Interviewer: What surface does this minibinder cover on the Pseudomonas quorum-sensing-regulated virulence factor?

The target is: MLRTIIPTVALLLAMPLGAQAASLADFNLNKSLQATAEASNVGTPRAINNDLLDKGFVVEGTVLINNLEASPNMAAQLRSSPELAVPQLGRSVCGSPNFRKLMARGATMRFNILEYGTNKPVLTQDIRAENCQQRKG

The 67-residue starting design is: SEIIEELKRKIEEAKRELRRLTKAVKEARDEVLYLFAYGFKIRVLKKMLRRERRRRRGGGGGEEEEA

The two are predicted to dock like this:
């Protein structure tokens, strides 16, 4: 099959090129997330209210990223009160059976909020299955 | 009636599962974002109310709790 004879190249061939067990489950999850994002992005961008715009999903590995834009007013409030924003986002996500199911499969839910018009970062938050266990207490 | 028929069946099962996941994710996203937007707004307003009550009492007395 492969010709691995040359002594000078042996070091380069020692690099792991095989199938990583980053796992078949992660590969299947990634493909599911990609298809889901593509289909569920129909109709985005879409306003949630006057202050928050849903720009849909992007997938990176097993991370499902919801890109959002906040009005200048909401952006200021998010920047000044992350101690209110972060727990509220966690409660909303952990209260979703469907997102919990994705997280149980190993997905990370990432919310990436930029300021509308400027693209300046406002808040990025990752939520995983373990983040939901303590909130039920 | 062979391997091909089994693969066709597995493909159909996967397609159904994908459609179910897609619908669930759309509904969950709407629900989460709605709850986040308005839940955060409520908490910010409550924080502002507590701060305003503290300011008014700072000139005349102690703090009243509303929560």
């Amino acid at each position: 099959m492969l010709r691995t004879i040359i002594p000078t190249v042996a070091l380069l061939l020692a690099m792991p090129l095989g199938a990583q067990a980053a796992s078949l489950a992660d590969f299947n999850l990634n493909k599911s997330l990609q298809a889901t994002a593509e289909a569920s992005n129909v109709g985005t961008p879409r306003a949630i209210n006057n202050d928050l715009l849903d720009k849909g999903f992007v997938v990176e590995g097993t991370v499902l990223i919801n890109n959002l834009e906040a009005s200048p007013n909401m952006a200021a409030q998010l920047r000044s009160s992350p101690e209110l924003a972060v727990p509220q986002l966690g409660r909303s996500v952990c209260g979703s059976p469907n997102f919990r199911k994705l997280m149980a499969r190993g997905a990370t839910m990432r919310f990436n909020i930029l300021e509308y018009g400027t693209n300046k970062p406002v808040l990025t938050q990752d939520i995983r299955a373990e983040n939901c266990q303590q909130r039920k207490g | 009636s062979e391997i091909i028929e089994e693969l066709k069946r597995k493909i159909e099962e996967a397609k159904r599962e994908l459609r179910r996941l897609t619908k669930a994710v759309k509904e969950a996203r709407d629900e989460v974002l709605y709850l986040f937007a308005y839940g955060f707004k409520i908490r910010v307003l409550k924080k502002m109310l507590r701060r305003e009550r503290r300011r008014r009492r700072g000139g005349g007395g102690g703090e009243e709790e509303e929560a």

Designer: It covers a hydrophobic patch formed by helices and strands, including target Ile48, Met74, Leu89 and Phe99, alongside polar residues such as Arg46, Asp54 and Gln88. The binder's second helix makes most of the contacts. All structures and binding outcomes here are computed, with no measurements behind them.

Interviewer: Each trial builds on the best design so far, the incumbent. What happens with p.Val32Ile + p.Phe40Met?

Designer: Binder Val32 touches target Ser92, Val93, Phe99 and Phe111, while binder Phe40 rests on target Gln77, Leu78, Leu84 and Ala85. The variant is predicted to bind far more weakly. It cannot be placed reliably on the target, and neither swap can be blamed alone.

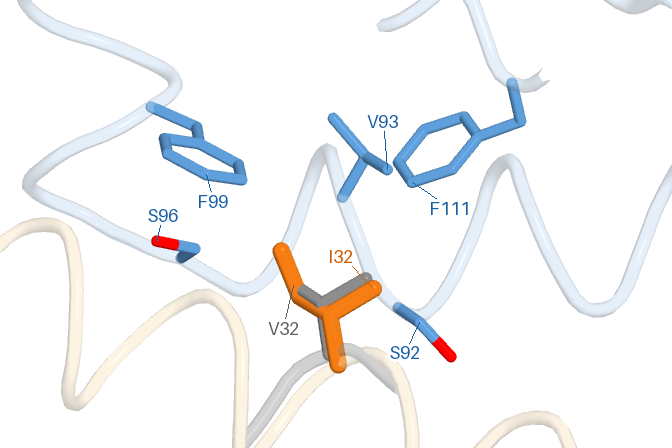
The p.Val32Ile swap near target Ser92, Val93 and Phe99, with the old side chain gray, the new one orange and target residues blue. Dashes in these pictures mark polar contacts in a single prediction; only those that persist from model to model count as bonds in the text.

Interviewer: What about p.Ala28Trp + p.Val32Ala?

Designer: Early in the second helix, binder Ala28 touches target Asn98, a turn from binder Val32 and its contacts around target Phe99. The predicted effect is positive, and this becomes the incumbent. The tryptophan spans target Thr36, Asn98 and Phe99, while the alanine keeps only Phe99. The ring may bury more surface and the alanine may ease crowding, but their shares are unresolved.

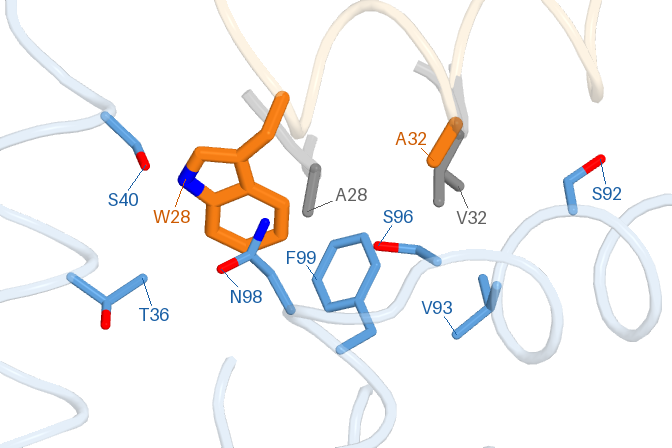
The p.Ala28Trp + p.Val32Ala swaps beside target Thr36, Asn98 and Phe99.

Interviewer: And p.Phe36Asn?

Designer: Binder Phe36 sits mid-helix among target Leu52, Met74, Gln88, Leu89 and Ile113, its backbone hydrogen-bonded to target Ser92. This variant is expected to be a much weaker binder. No dependable bound arrangement emerges, probably because a small polar amide cannot fill that oily pocket.

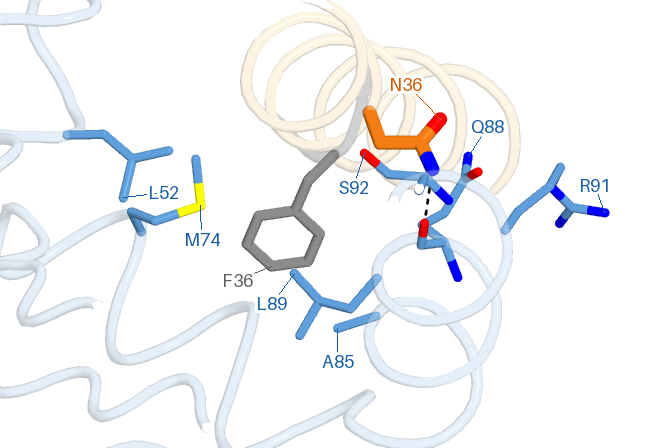
The p.Phe36Asn swap among target Leu52, Met74 and Leu89.

Interviewer: How does p.Phe36Gln + p.Lys47Arg fare?

Designer: Besides that pocket's ring, it replaces binder Lys47, which hydrogen-bonds to target Ser81, forms a salt bridge with Glu83 and touches Leu84. The predicted effect is strongly negative, and the binder's placement is uncertain. Arginine preserves the charge, so the missing ring is the likelier cause, though it is not isolated here.

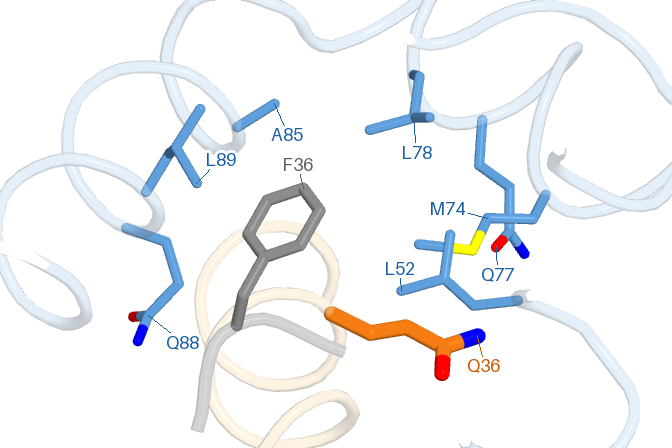
The p.Phe36Gln swap, overlaid on the earlier design's pose, near target Leu52, Met74 and Leu89.

Interviewer: What does p.Gly39Ser do?

Designer: Binder Gly39, in the second helix, just grazes target Gln88. With serine, the design is predicted to bind much more weakly. The new side chain presses on Gln88, while binder Leu35 loses its backbone hydrogen bond to that residue and binder Phe36 loses target Ile113. There seems to be too little room for even a small side chain.

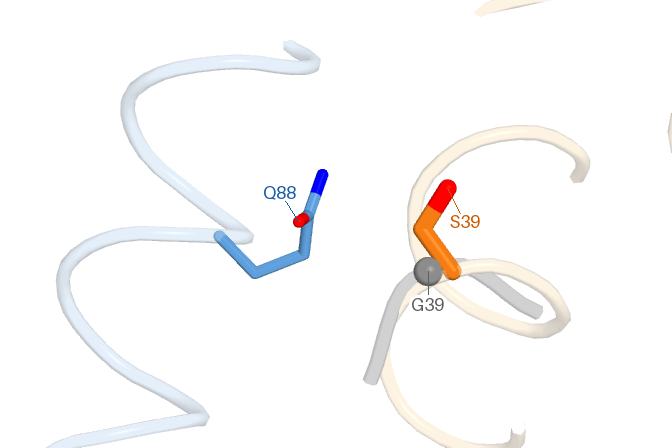
The p.Gly39Ser swap beside target Gln88.

Interviewer: And p.Ala24Thr?

Designer: Binder Ala24, in the first helix, has no persistent target contact in the incumbent. The variant is expected to be a stronger binder and becomes the incumbent. Threonine makes no lasting contact either. Binder Arg29 gains one with target Thr36, but that does not clearly explain the result.

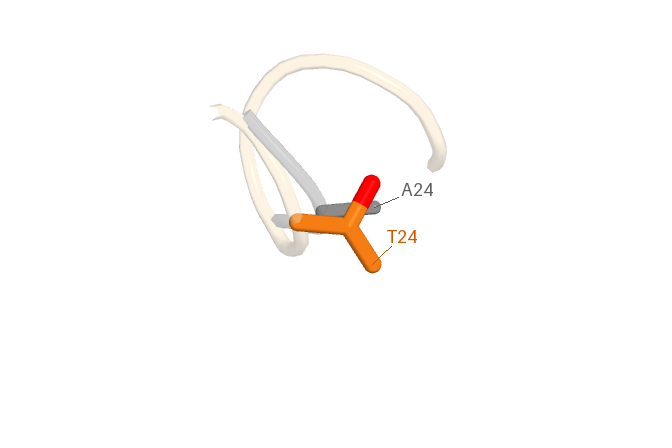
The p.Ala24Thr swap, with no target residue close enough to draw.

Interviewer: What comes of p.Leu35Asn + p.Glu63Asp?

Designer: Binder Leu35 bonds through its backbone to target Gln88, while Glu63, in the binder's tail, has no stable partner on the target. The pair is predicted to bind more weakly. Asparagine adds hydrogen bonds to target Gln88 and Ser92, but binder Arg29 loses its bond to target Ser40 and binder Phe36 loses target Leu52. The new bonds may not repay the cost of shedding water, although neither swap is tested alone.

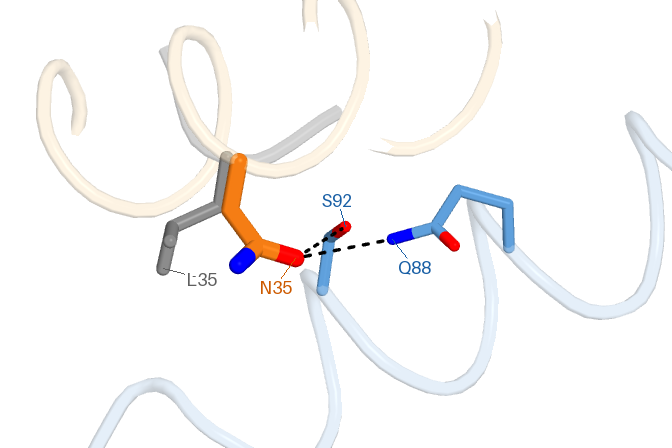
The p.Leu35Asn swap beside target Gln88 and Ser92.

Interviewer: How about p.Asp30Tyr?

Designer: Binder Asp30 forms a salt bridge with target Arg46 but lies near the similarly charged target Asp54. Predicted binding is essentially unchanged, so the incumbent stays. Tyrosine lies against target Arg46, Ile48 and Asp54 and hydrogen-bonds to the last, plausibly offsetting the lost bridge.

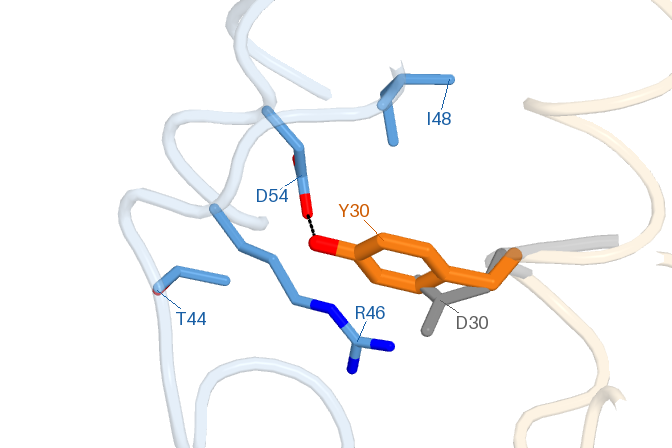
The p.Asp30Tyr swap near target Arg46, Ile48 and Asp54.

Interviewer: And p.Lys10Arg?

Designer: Binder Lys10, in the first helix, does not engage the target. The predicted effect is neutral, and lysine stays. Arginine keeps the charge and also remains outside the interface, which probably explains it.

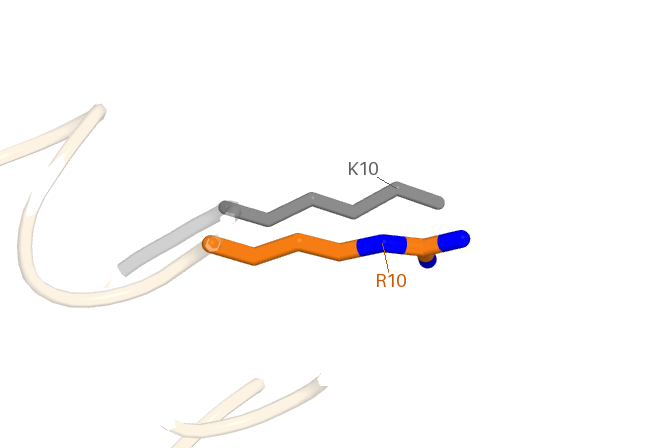
The p.Lys10Arg swap, with no target residue within drawing range.

Interviewer: What happens with p.Ala32Ile + p.Phe36Glu?

Designer: Binder Ala32 touches target Phe99, and binder Phe36 fills the pocket by target Met74 and Leu89. This is expected to be a far weaker binder, with no trustworthy placement. Burying a charge is probably costly, and isoleucine may add crowding.

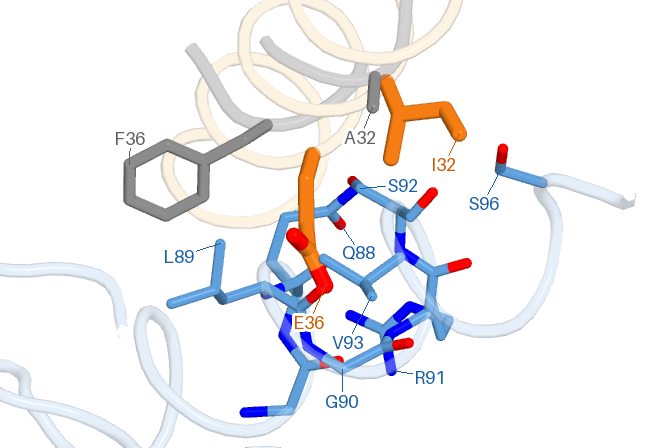
The p.Ala32Ile + p.Phe36Glu swaps, overlaid on the earlier design's pose, near target Gln88, Leu89 and Ser92.

Interviewer: And p.Ala32Leu by itself?

Designer: The alanine's only partner is target Phe99. The predicted effect is large and negative. Leucine reaches target Ser92, Val93 and Phe111 as well, but binder Arg29 loses its contact with target Thr36 and its bond to Ser40. Extra bulk here may keep the helix from seating, so more contact need not mean a better fit.

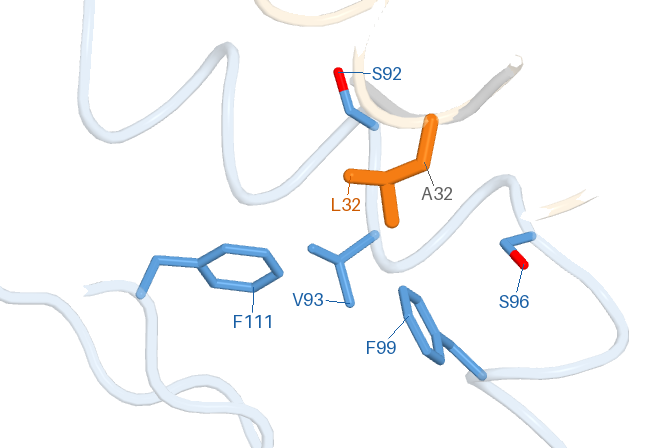
The p.Ala32Leu swap among target Ser92, Val93, Phe99 and Phe111.

Interviewer: What does p.Arg43Leu do?

Designer: Binder Arg43 hydrogen-bonds to target Gln88 and sits near the positive target Arg91. The variant is predicted to bind about as tightly, leaving the incumbent in place. Leucine rests on target Leu84 and Gln88, perhaps trading the hydrogen bond for packing and less repulsion.

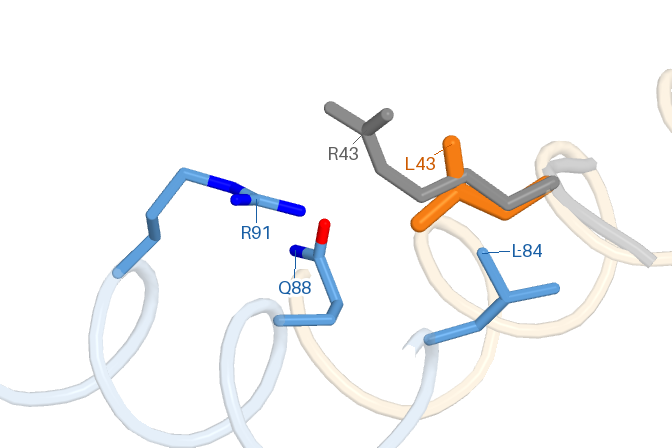
The p.Arg43Leu swap near target Leu84, Gln88 and Arg91.

Interviewer: How does p.Phe40Met fare alone?

Designer: The binder's ring lies against target Gln77, Leu78, Leu84 and Ala85. Without it, the design is predicted to bind far more weakly. Methionine loses Gln77 and keeps the others, suggesting that a flexible chain fills this site less well than a broad, rigid ring.

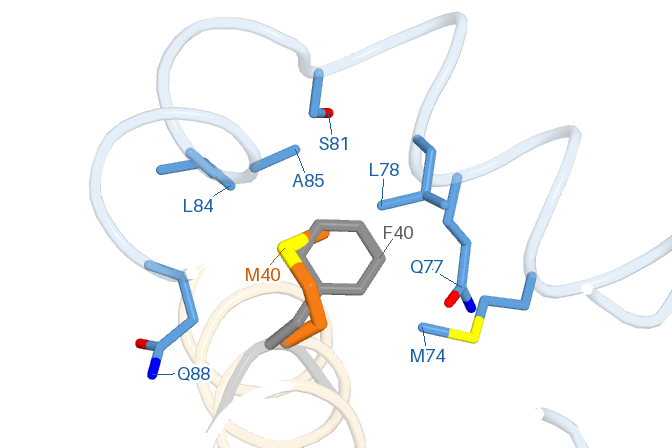
The p.Phe40Met swap among target Gln77, Leu78, Leu84 and Ala85.

Interviewer: And p.Glu31Ala?

Designer: Binder Glu31 is on the second helix but has no lasting target contact. Expected binding stays about the same, and the swap is not kept. Alanine has no such contact either, so this side chain seems to matter little.

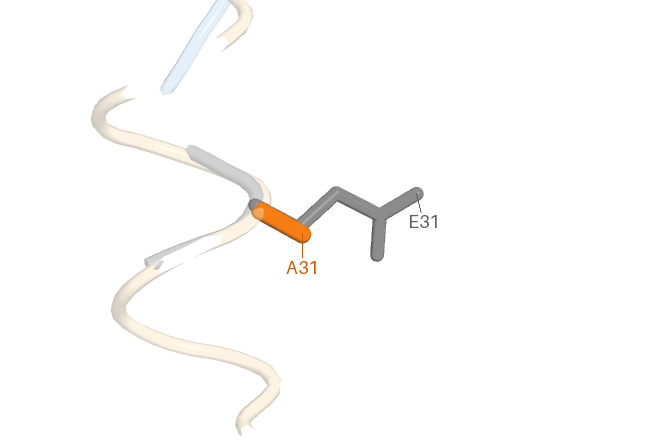
The p.Glu31Ala swap, with no target residue near enough to show.

Interviewer: What about p.Trp28Ala + p.Arg43Asp?

Designer: Binder Trp28 covers target Thr36, Asn98 and Phe99, and binder Arg43 bonds to target Gln88. A much weaker binder is expected. Alanine retains only Asn98, while aspartate touches target Leu84 and forms a salt bridge with Arg91. Since position 43 tolerates leucine, I suspect the lost tryptophan, but aspartate could contribute.

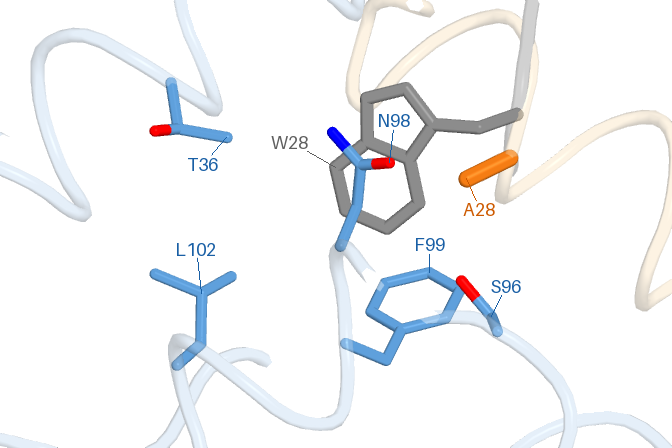
The p.Trp28Ala swap beside target Thr36, Asn98 and Phe99.

Interviewer: What comes of p.Leu33Ile?

Designer: Binder Leu33 meets the target's strands at Ile48, Asp54 and Leu68. The predicted effect is negative. Isoleucine holds only Ile48, and binder Phe36 loses target Leu52 and Met74. Branching closer to the backbone probably shortens its reach across the strands and disturbs the neighboring pocket.

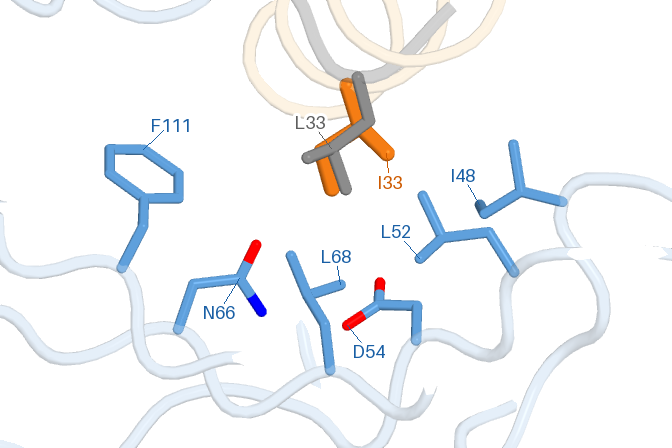
The p.Leu33Ile swap near target Ile48, Asp54 and Leu68.

Interviewer: And p.Phe40Leu + p.Lys47Asp?

Designer: Binder Phe40 occupies its site around target Leu78, while binder Lys47 pairs with target Glu83 and touches Leu84. This variant is predicted to bind much more weakly. Leucine keeps the ring's partners, but aspartate makes no sustained contact. The lost salt bridge, poorer filling by leucine, or both could be responsible.

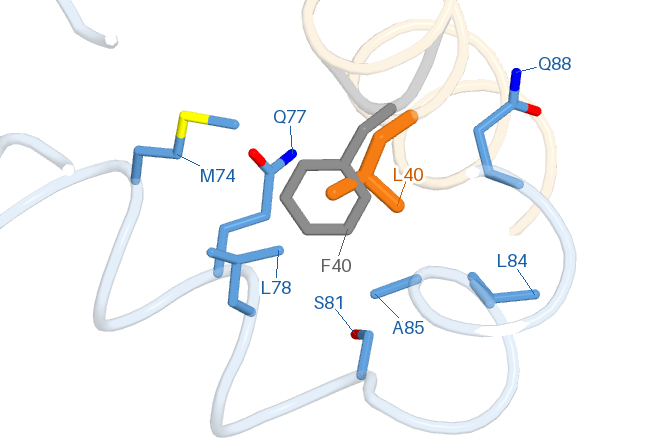
The p.Phe40Leu swap among target Gln77, Leu78, Leu84 and Ala85.

Interviewer: How about p.Gly39Ser + p.Phe40Leu?

Designer: The glycine skims target Gln88, and the phenylalanine contacts target Leu78 and its neighbors. The predicted effect is strongly negative. Serine again meets Gln88, and leucine now misses Leu78. Serine alone carries a large predicted penalty, so leucine's share is unclear.

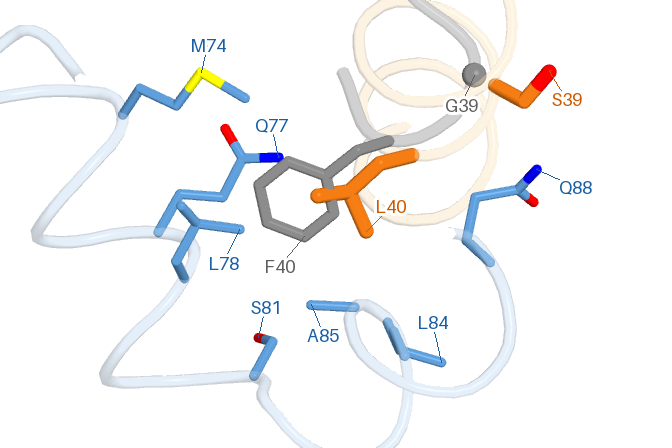
The p.Gly39Ser + p.Phe40Leu swaps near target Leu78, Leu84 and Gln88.

Interviewer: What does p.Tyr34Phe do?

Designer: Binder Tyr34 leans on target Ile48. Removing its hydroxyl is expected to give a weaker binder. Phenylalanine still touches Ile48, while binder Arg29 loses target Thr36, shifts its hydrogen bond to the Ser40 backbone and approaches the positive Arg46. The contacts do not show why the hydroxyl matters.

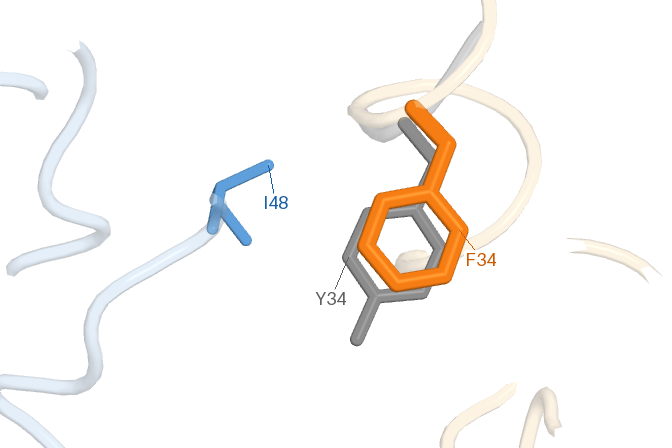
The p.Tyr34Phe swap beside target Ile48.

Interviewer: Which design is best overall?

Designer: The one carrying p.Ala24Thr + p.Ala28Trp + p.Val32Ala. It is predicted to bind far more tightly than the start, with a confidently modelled interface.

Its sequence is: SEIIEELKRKIEEAKRELRRLTKTVKEWRDEALYLFAYGFKIRVLKKMLRRERRRRRGGGGGEEEEA

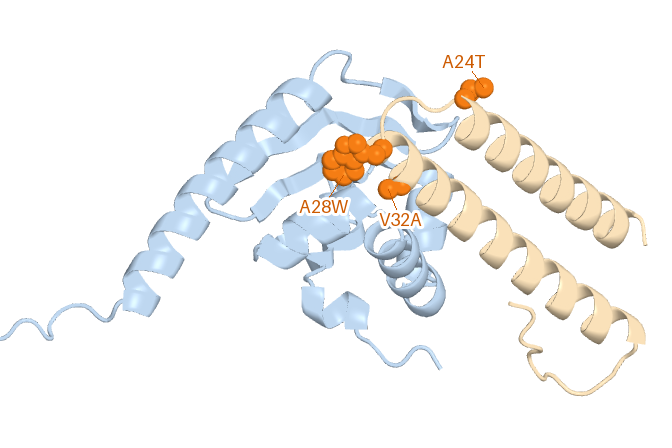
The whole final complex, with the target pale blue, the binder pale orange and side chains that differ from the start as orange spheres.

Interviewer: So what does this target want from a binder?

Designer: The predictions favor a helix that combines large hydrophobic side chains with very small ones. On the binder, Phe36 fills the central pocket, Phe40 covers the site by target Leu78, and Leu33 reaches the strands. Binder Trp28 and Ala32 are favored as a pair over target Phe99, and binder Gly39 leaves room for target Gln88.

Around that core, the modelled interface links binder Arg29 to target Ser40, binder Asp30 to target Arg46, and binder Lys47 to target Glu83. Binder Thr24 and Tyr34 are also preferred, for less evident reasons, while positions 10, 30, 31 and 43 each tolerate the single swap tried.

The predictions argue against polar or charged residues at binder position 36, methionine at 40, leucine at 32, serine at 39 and isoleucine at 33. They appear to reward a close fit in the core more than extra polar contacts around it.